The target is a bacterial CAP domain-containing protein.

Target sequence: MNQERAKRGCRAVTSDARLTQAAQGHSADMARRGFFDHTNPDGKSPGDRITATGYRWSTYGENIAKGQPTPASVMKAWMNSPGHRANILNCKFAEIGIGVVKSGGPYWTQVFGTAR

Starting nanobody, numbered sequentially along the chain: QVQLVESGGGSVQAGGSLRLSCAASGRTFSTYTMAWFRQAPGKERENVAVIGGSGGSTYYAESVKGRFTISRDNAKNTVYLQMNSLKPEDTAVYYCAAYRDSSAFGGFEEGYDYWGQGTQVTVSS

Predicted starting complex, target first:
């Protein structure tokens, strides 16, 4: 994905452990409780999950997917969707976290952030 | 196809409130991430708020946090923006927009496929 961002002139995003914790936790939650939504059954948003890790965001974005078997296939699907592609190509984001759980899905969560 | 029509704009004095509505037509309103954007004269259009298809996830620009509330009524195919404690810098044309898919959440305007015509909000001091 950083190749696609470079074509746009964006800086590369780097992995962040707190964003990864939020993304992995959400993928695990979707698999465990059998839902597919940015809002979990407890009413928590992507922003709530990121804040809970201690990441102090100024902005964020989230892409989710269910069923794609490989990282390449999910990335292709996201790049062919205007909303998902907009998050990937948003030059304001500096950091990323990715989580996947294969049980019942696979369930994919991709979280982007810009720290305060 | 989705058509979006904004209403509720107008003139108000600073400190006042307005409620904007965005009526959607089309097949799958409840699957769309919806947002409000605004464009002040001579400025770039900016995201104000985002709401997920289920209505549970919201995002607000820092300049409006605590003053504006986005909500949706899926039975009426309508998204609302309640704007309280309005300031002159909130003066802009406000646009409703929709993502085609509820599995992306973000405020970057390039991802929004459908846009309304806009409604003018003017806040006088």
């Amino acid at each position: 994905m950083n190749q696609e961002r470079a074509k746009r002139g964006c800086r590369a995003v780097t992995s962040d452990a707190r964003l990864t914790q939020a993304a992995q936790g959400h993928s695990a939650d979707m698999a465990r409780r059998g839902f597919f939504d940015h809002t979990n059954p407890d009413g928590k948003s992507p922003g709530d999950r990121i804040t809970a890790t201690g990441y102090r965001w100024s902005t964020y974005g989230e892409n989710i997917a269910k069923g794609q078997p490989t990282p390449a296939s999910v990335m292709k699907a996201w790049m062919n969707s205007p909303g998902h592609r907009a998050n990937i190509l948003n030059c304001k984001f500096a950091e990323i976290g990715i989580g996947v759980v294969k049980s019942g899905g696979p369930y994919w969560t991709q979280v982007f952030g810009t720290a305060r | 196809q989705v058509q979006l029509v904004e209403s509720g704009g107008g003139s108000v004095q600073a400190g006042g409130s307005l409620r904007l509505s965005c009526a959607a037509s089309g097949r799958t309103f409840s699957t769309y991430t919806m947002a409000w954007f605004r464009q002040a004269p001579g400025k770039e259009r900016e995201n104000v708020a985002v709401i997920g298809g289920s209505g549970g996830s919201t995002y607000y620009a820092e300049s409006v946090k605590g003053r504006f509330t986005i909500s949706r009524d899926n039975a009426k195919n309508t998204v609302y923006l309640q704007m309280n404690s309005l300031k002159p810098e909130d003066t802009a044309v406000y646009y409703c927009a929709a993502y085609r898919d509820s599995s992306a959440f973000g405020g970057f305007e390039e991802g929004y496929d459908y846009w309304g015509q806009g409604t003018q909000v003017t806040v006088s001091s």

All structures and outcomes here are computed predictions of the interface, not laboratory measurements.

Q: What does F105Y do to the starting nanobody, the first reference?

A: It is predicted to bind much worse. Phe105, in CDR3, rests against the target's His38 and Tyr60, while its backbone hydrogen-bonds to target Glu62 and Asn87. Tyrosine adds only a hydroxyl, yet the variant cannot be placed reliably. The site may lack room or a partner for that polar group.

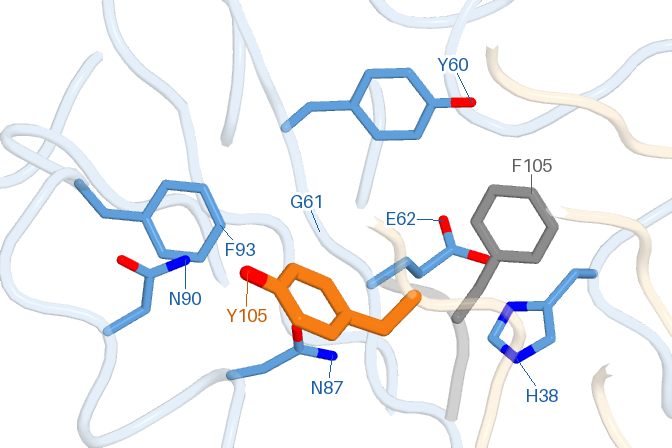
F105Y overlaid on the reference pose near target His38, Tyr60 and Glu62, with the old side chain gray, the new one orange and target residues blue. The close-ups each come from a single predicted structure, whose polar contacts are dashed; the text follows the consensus of the predictions, so the two can differ.

Q: How does A104V+D113E compare?

A: It comes out behind in the prediction, with an uncertain binding position. Nanobody Ala104 fits against Gly83 and His84 on a target helix, whereas Asp113 only grazes target Pro82. Branched valine could crowd that close fit, though the two swaps cannot be separated.

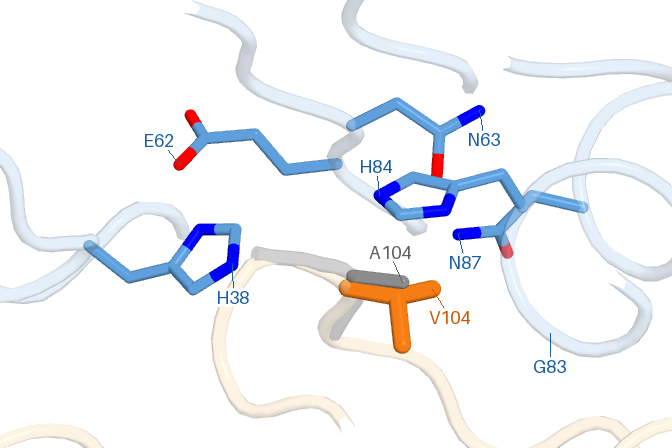
A104V beside target His38, Gly83 and His84.

Q: What about S57V+S102A+S103T+F105E?

A: The set is predicted to weaken binding greatly, and no dependable complex emerges. Valine removes the CDR2 hydroxyl that bonds to target Thr39. In CDR3, threonine adds bulk where Ser103 meets target Phe36, Ile64 and His84, and glutamate replaces a buried-looking aromatic contact with a charge. Any of these, or the change at 102, could contribute.

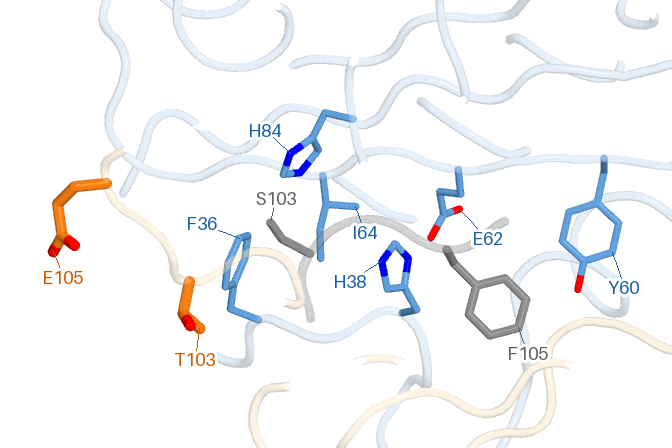
S103T and F105E overlaid on the reference pose, with target Phe36, His38, Tyr60 and Ile64.

Q: What happens with S102Y alone?

A: This variant is predicted to bind far worse. Nanobody Ser102 bonds to target His38 through its backbone, which tyrosine could in principle also do. Since the model loses a clear placement, the large ring may disturb the loop's fit.

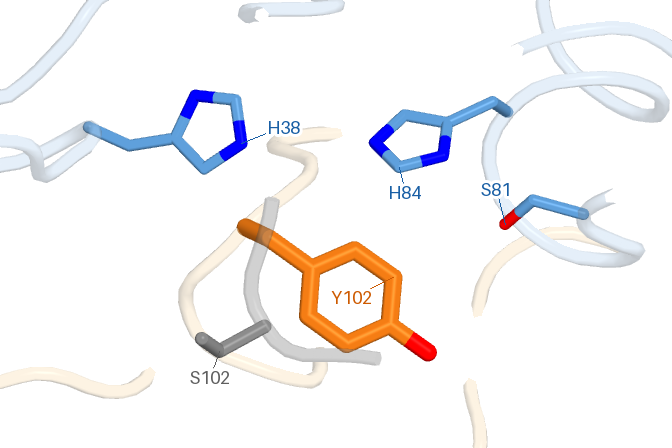
S102Y with target His38, Ser81 and His84.

Q: How does S54D+F105E fare?

A: It falls far behind in the prediction and has no trustworthy pose. Ser54 in CDR2 hydrogen-bonds to target Asp37, so aspartate there risks repulsion. Glu105 again gives up the ring and could put a negative charge near target Glu62. Either might be costly.

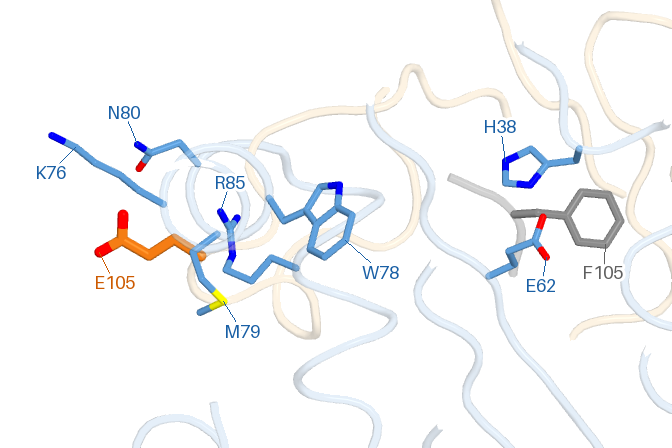
F105E overlaid on the reference pose, with target residues including His38 and Glu62.

Q: What is the effect of G53A in CDR2?

A: It is predicted to strengthen binding and becomes the reference. Neither glycine nor alanine touches the target steadily, and nanobody Ser57 even loses its bond to the backbone of target Thr39. The contacts do not explain the gain, although alanine might stiffen the loop.

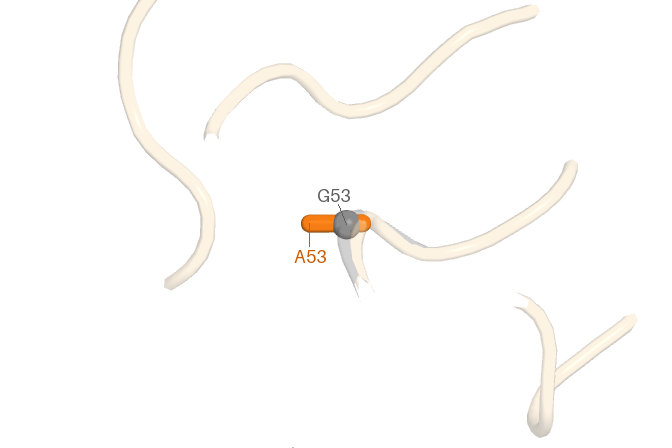
G53A, with no target residue close enough to be drawn.

Q: With Ala53 in place, what does S103E+A104P do?

A: The pair is predicted to bind much worse, leaving the pose unresolved. In the reference, Ser103 hydrogen-bonds to target His84 and pairs backbones with target Ile64, while the Ala104 backbone bonds to target His38. Glutamate may be too long for this spot, and proline both removes a backbone NH and restricts the loop's shape.

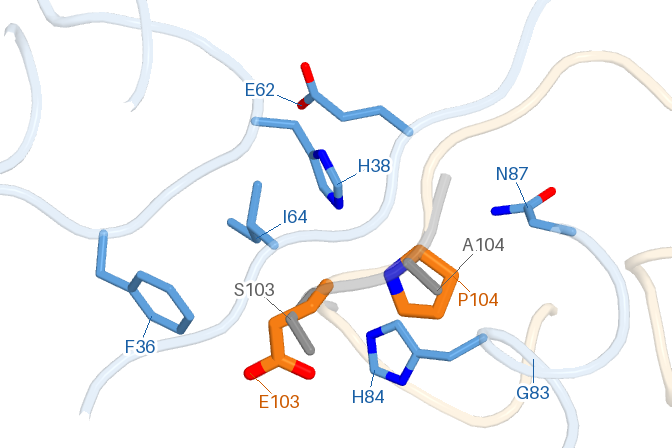
S103E and A104P among target Phe36, His38, Ile64 and His84.

Q: And S103G by itself?

A: It comes out behind in the prediction. Glycine keeps the backbone bonds to target His38, His84 and Ile64, but loses the hydroxyl bond to His84 and the packing against Phe36 and Ile64. This suggests that the small serine side chain contributes in its own right.

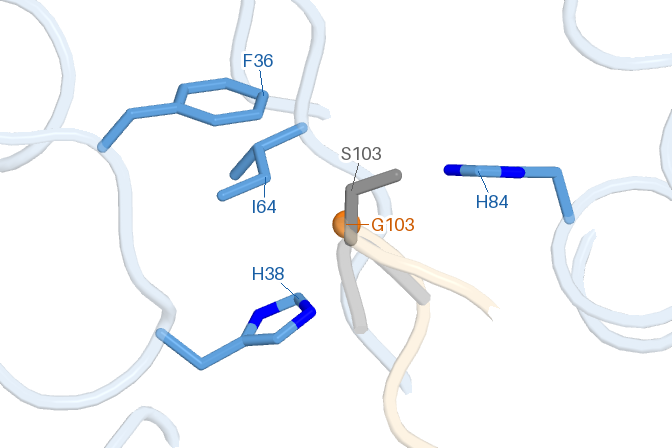
S103G with target Phe36, His38, Ile64 and His84.

Q: What if the swaps are S103G+E110D?

A: Predicted binding weakens sharply, and the placement becomes unreliable. Glu110 in CDR3 forms a salt bridge with target Arg8. Aspartate has the same charge but a shorter reach, which may explain why this pair does worse than S103G alone.

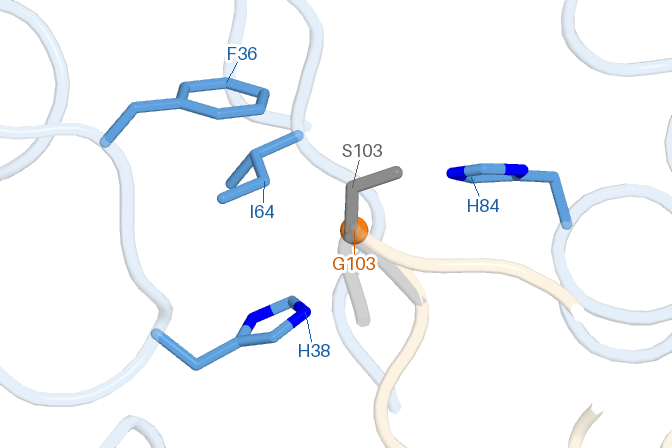
S103G from the paired variant, beside target Phe36, His38, Ile64 and His84.

Q: Where does S103R+F108Y land?

A: It lands far behind in the prediction, without a credible complex. Arginine is long and charged for the space Ser103 fills. Tyrosine adds a hydroxyl to nanobody Phe108, which lies against target Arg8, Ala86 and Asn90. Crowding at 103 is plausible, but this variant cannot apportion the loss.

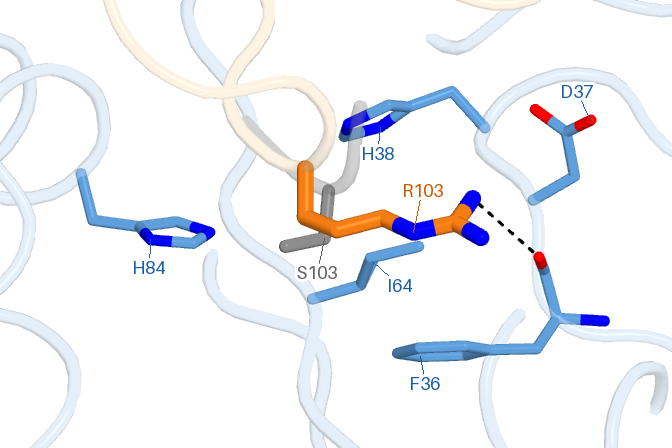
S103R near target Phe36, His38, Ile64 and His84.

Q: How about S102P+S103G?

A: It is predicted to bind worse, and its position on the target is uncertain. Proline constrains the backbone that meets target His38, while glycine removes the hydroxyl that bonds to target His84. S103G already trails on its own, so proline's effect is unclear.

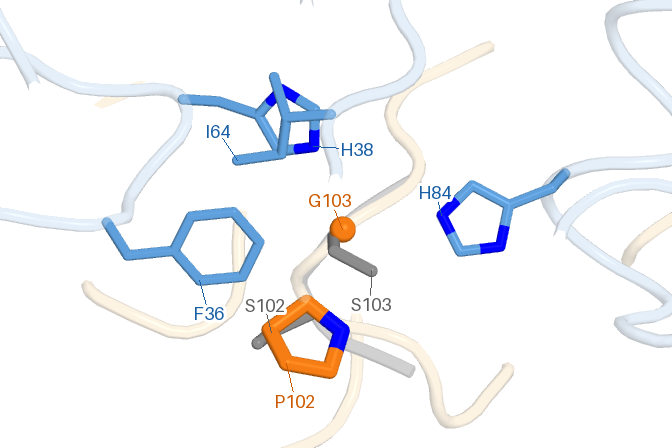
S102P and S103G with target Phe36, His38, Ile64 and His84.

Q: What follows from F105L+F108L?

A: These swaps are predicted to weaken binding severely, and no stable placement is found. Leucine stays hydrophobic but lacks the flat face that Phe105 offers to target His38 and Tyr60, and Phe108 to target Arg8. Ring shape probably matters at one or both positions.

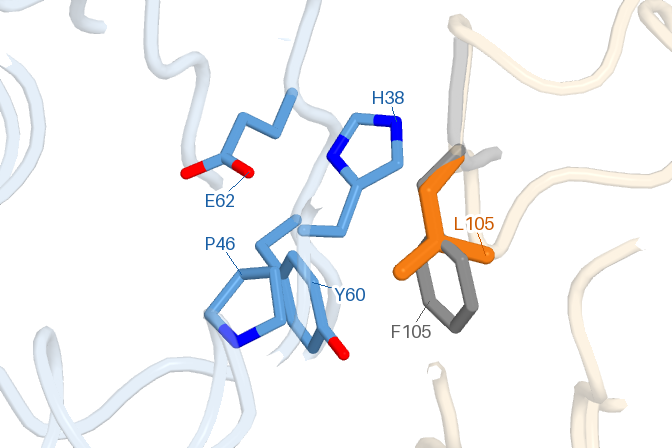
F105L beside target His38, Pro46, Tyr60 and Glu62.

Q: What does G52S+R100K+G106T+G111A bring?

A: This variant comes out ahead in the prediction and is the new reference. Thr106 hydrogen-bonds to target Asn87, which glycine only brushed. Ser52 lightly touches target Thr39, Lys100 makes no steady contact, and Ala111 skims target Pro82, Gly83 and Ala86 as glycine did. Elsewhere, nanobody Asp101 gains a hydrogen bond to target His84, and the nanobody's own Glu62 forms a salt bridge with target Arg116. The added bonds and fewer flexible glycines may both help, but no single swap can take the credit.

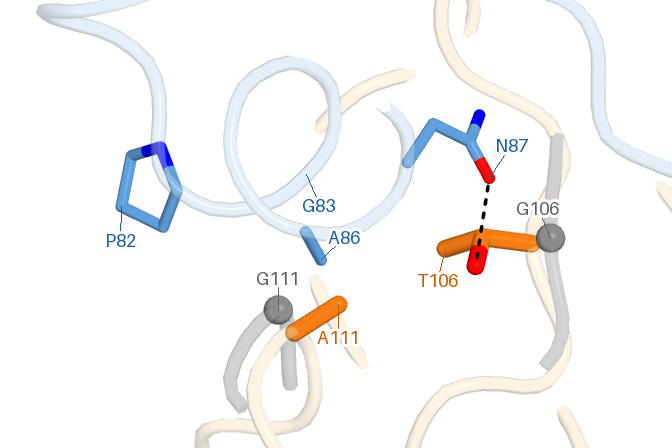
G106T and G111A with target Pro82, Gly83, Ala86 and Asn87.

Q: Building on that, how does S54G+Y59F+Y99R+A111G perform?

A: It is predicted to bind far worse, with no well-defined pose. Tyr59 in CDR2 lies across target Trp57, Thr59 and Tyr60, and phenylalanine lacks the hydroxyl for bonding to Thr59. Arginine replaces the CDR3 ring resting on target Gly83, and the glycines may loosen both loops. Their separate effects are unknown.

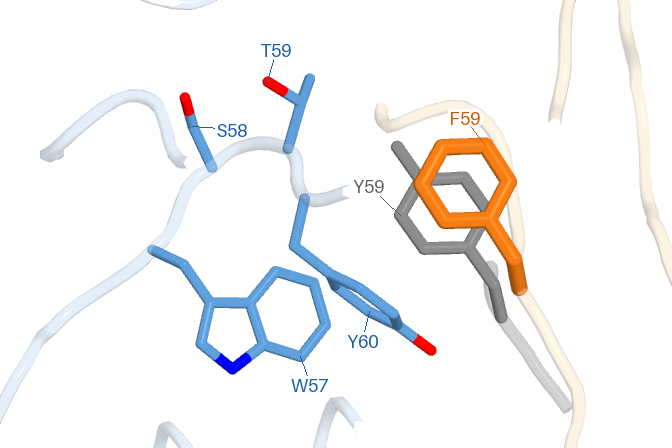
Y59F with target Trp57, Ser58, Thr59 and Tyr60.

Q: What becomes of S57N+Y99A+F105W+F108P?

A: It trails far behind in the prediction and cannot be positioned with confidence. Asparagine alters the side chain that bonds to target Thr39, alanine and proline remove the rings at target Gly83 and Ala86, and tryptophan enlarges the one at target His38. Lost packing and crowding are both possible.

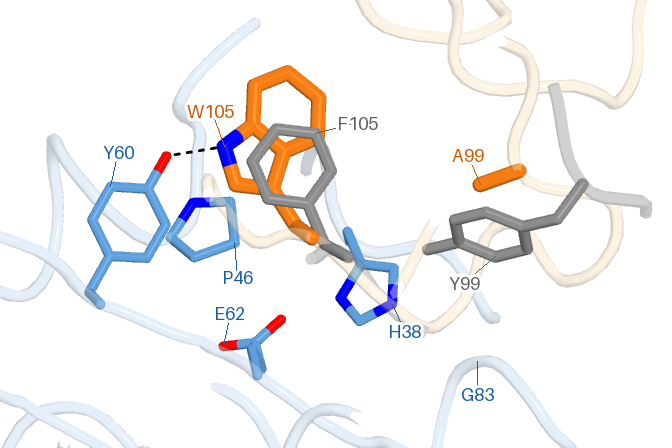
Y99A and F105W with target His38, Tyr60, Glu62 and Gly83.

Q: What does Y99F+F108Y do?

A: It is predicted to bind better and becomes the reference. Phe99 keeps the contact with target Gly83. Tyr108 still lies against target Ala86 and Asn90, and now hydrogen-bonds to target Arg8. Nanobody Ser54 regains its bond to target Asp37, while framework Lys65 loses its packing against target Trp57. The Arg8 bond may help, though neither swap is tested alone. Tyr108 can evidently be accommodated, which points toward Arg103 as the trouble in S103R+F108Y.

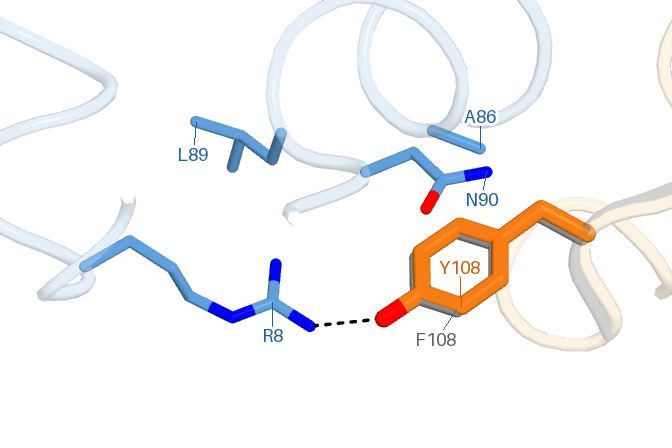
F108Y with target Arg8, Ala86, Leu89 and Asn90.

Q: Which design is best overall?

A: The Y99F+F108Y variant, which carries G52S+G53A+Y99F+R100K+G106T+F108Y+G111A relative to the start. It is predicted to bind much better than the starting nanobody, and its interface is modelled confidently.

Final sequence: QVQLVESGGGSVQAGGSLRLSCAASGRTFSTYTMAWFRQAPGKERENVAVISASGGSTYYAESVKGRFTISRDNAKNTVYLQMNSLKPEDTAVYYCAAFKDSSAFTGYEEAYDYWGQGTQVTVSS

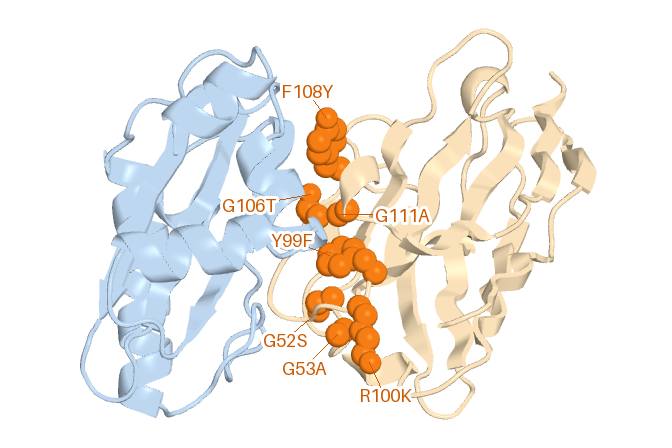
The whole final complex, with the target pale blue, the nanobody pale orange and side chains that differ from the start as orange spheres.

Q: What does this target want from a binder?

A: The predictions favor a CDR3 whose backbone at 102 to 105 bonds to target His38, Glu62, Ile64, His84 and Asn87. That stretch does best with small residues at 102 and 104, serine at 103 and phenylalanine at 105. Around it, the best design has an aromatic ring at 99 against target Gly83, Asp101 bonding to target Ser81 and His84, Thr106 bonding to target Asn87, and Tyr108 and Glu110 both engaging target Arg8. In CDR2, the predictions favor alanine over glycine at 53, and the best design keeps the hydroxyls of Ser54, Ser57 and Tyr59 for target Asp37, Thr39 and Thr59.

The predictions argue against bulk, charge or proline at 102 to 104, glycine at 103, replacing Phe105 even with tyrosine, shortening Glu110, and removing the rings at 99 and 108. Many of these warnings rest on combined swaps, so they are less certain than those tested singly. The predicted gains come from modest changes around an intact Ser102 to Phe105 core.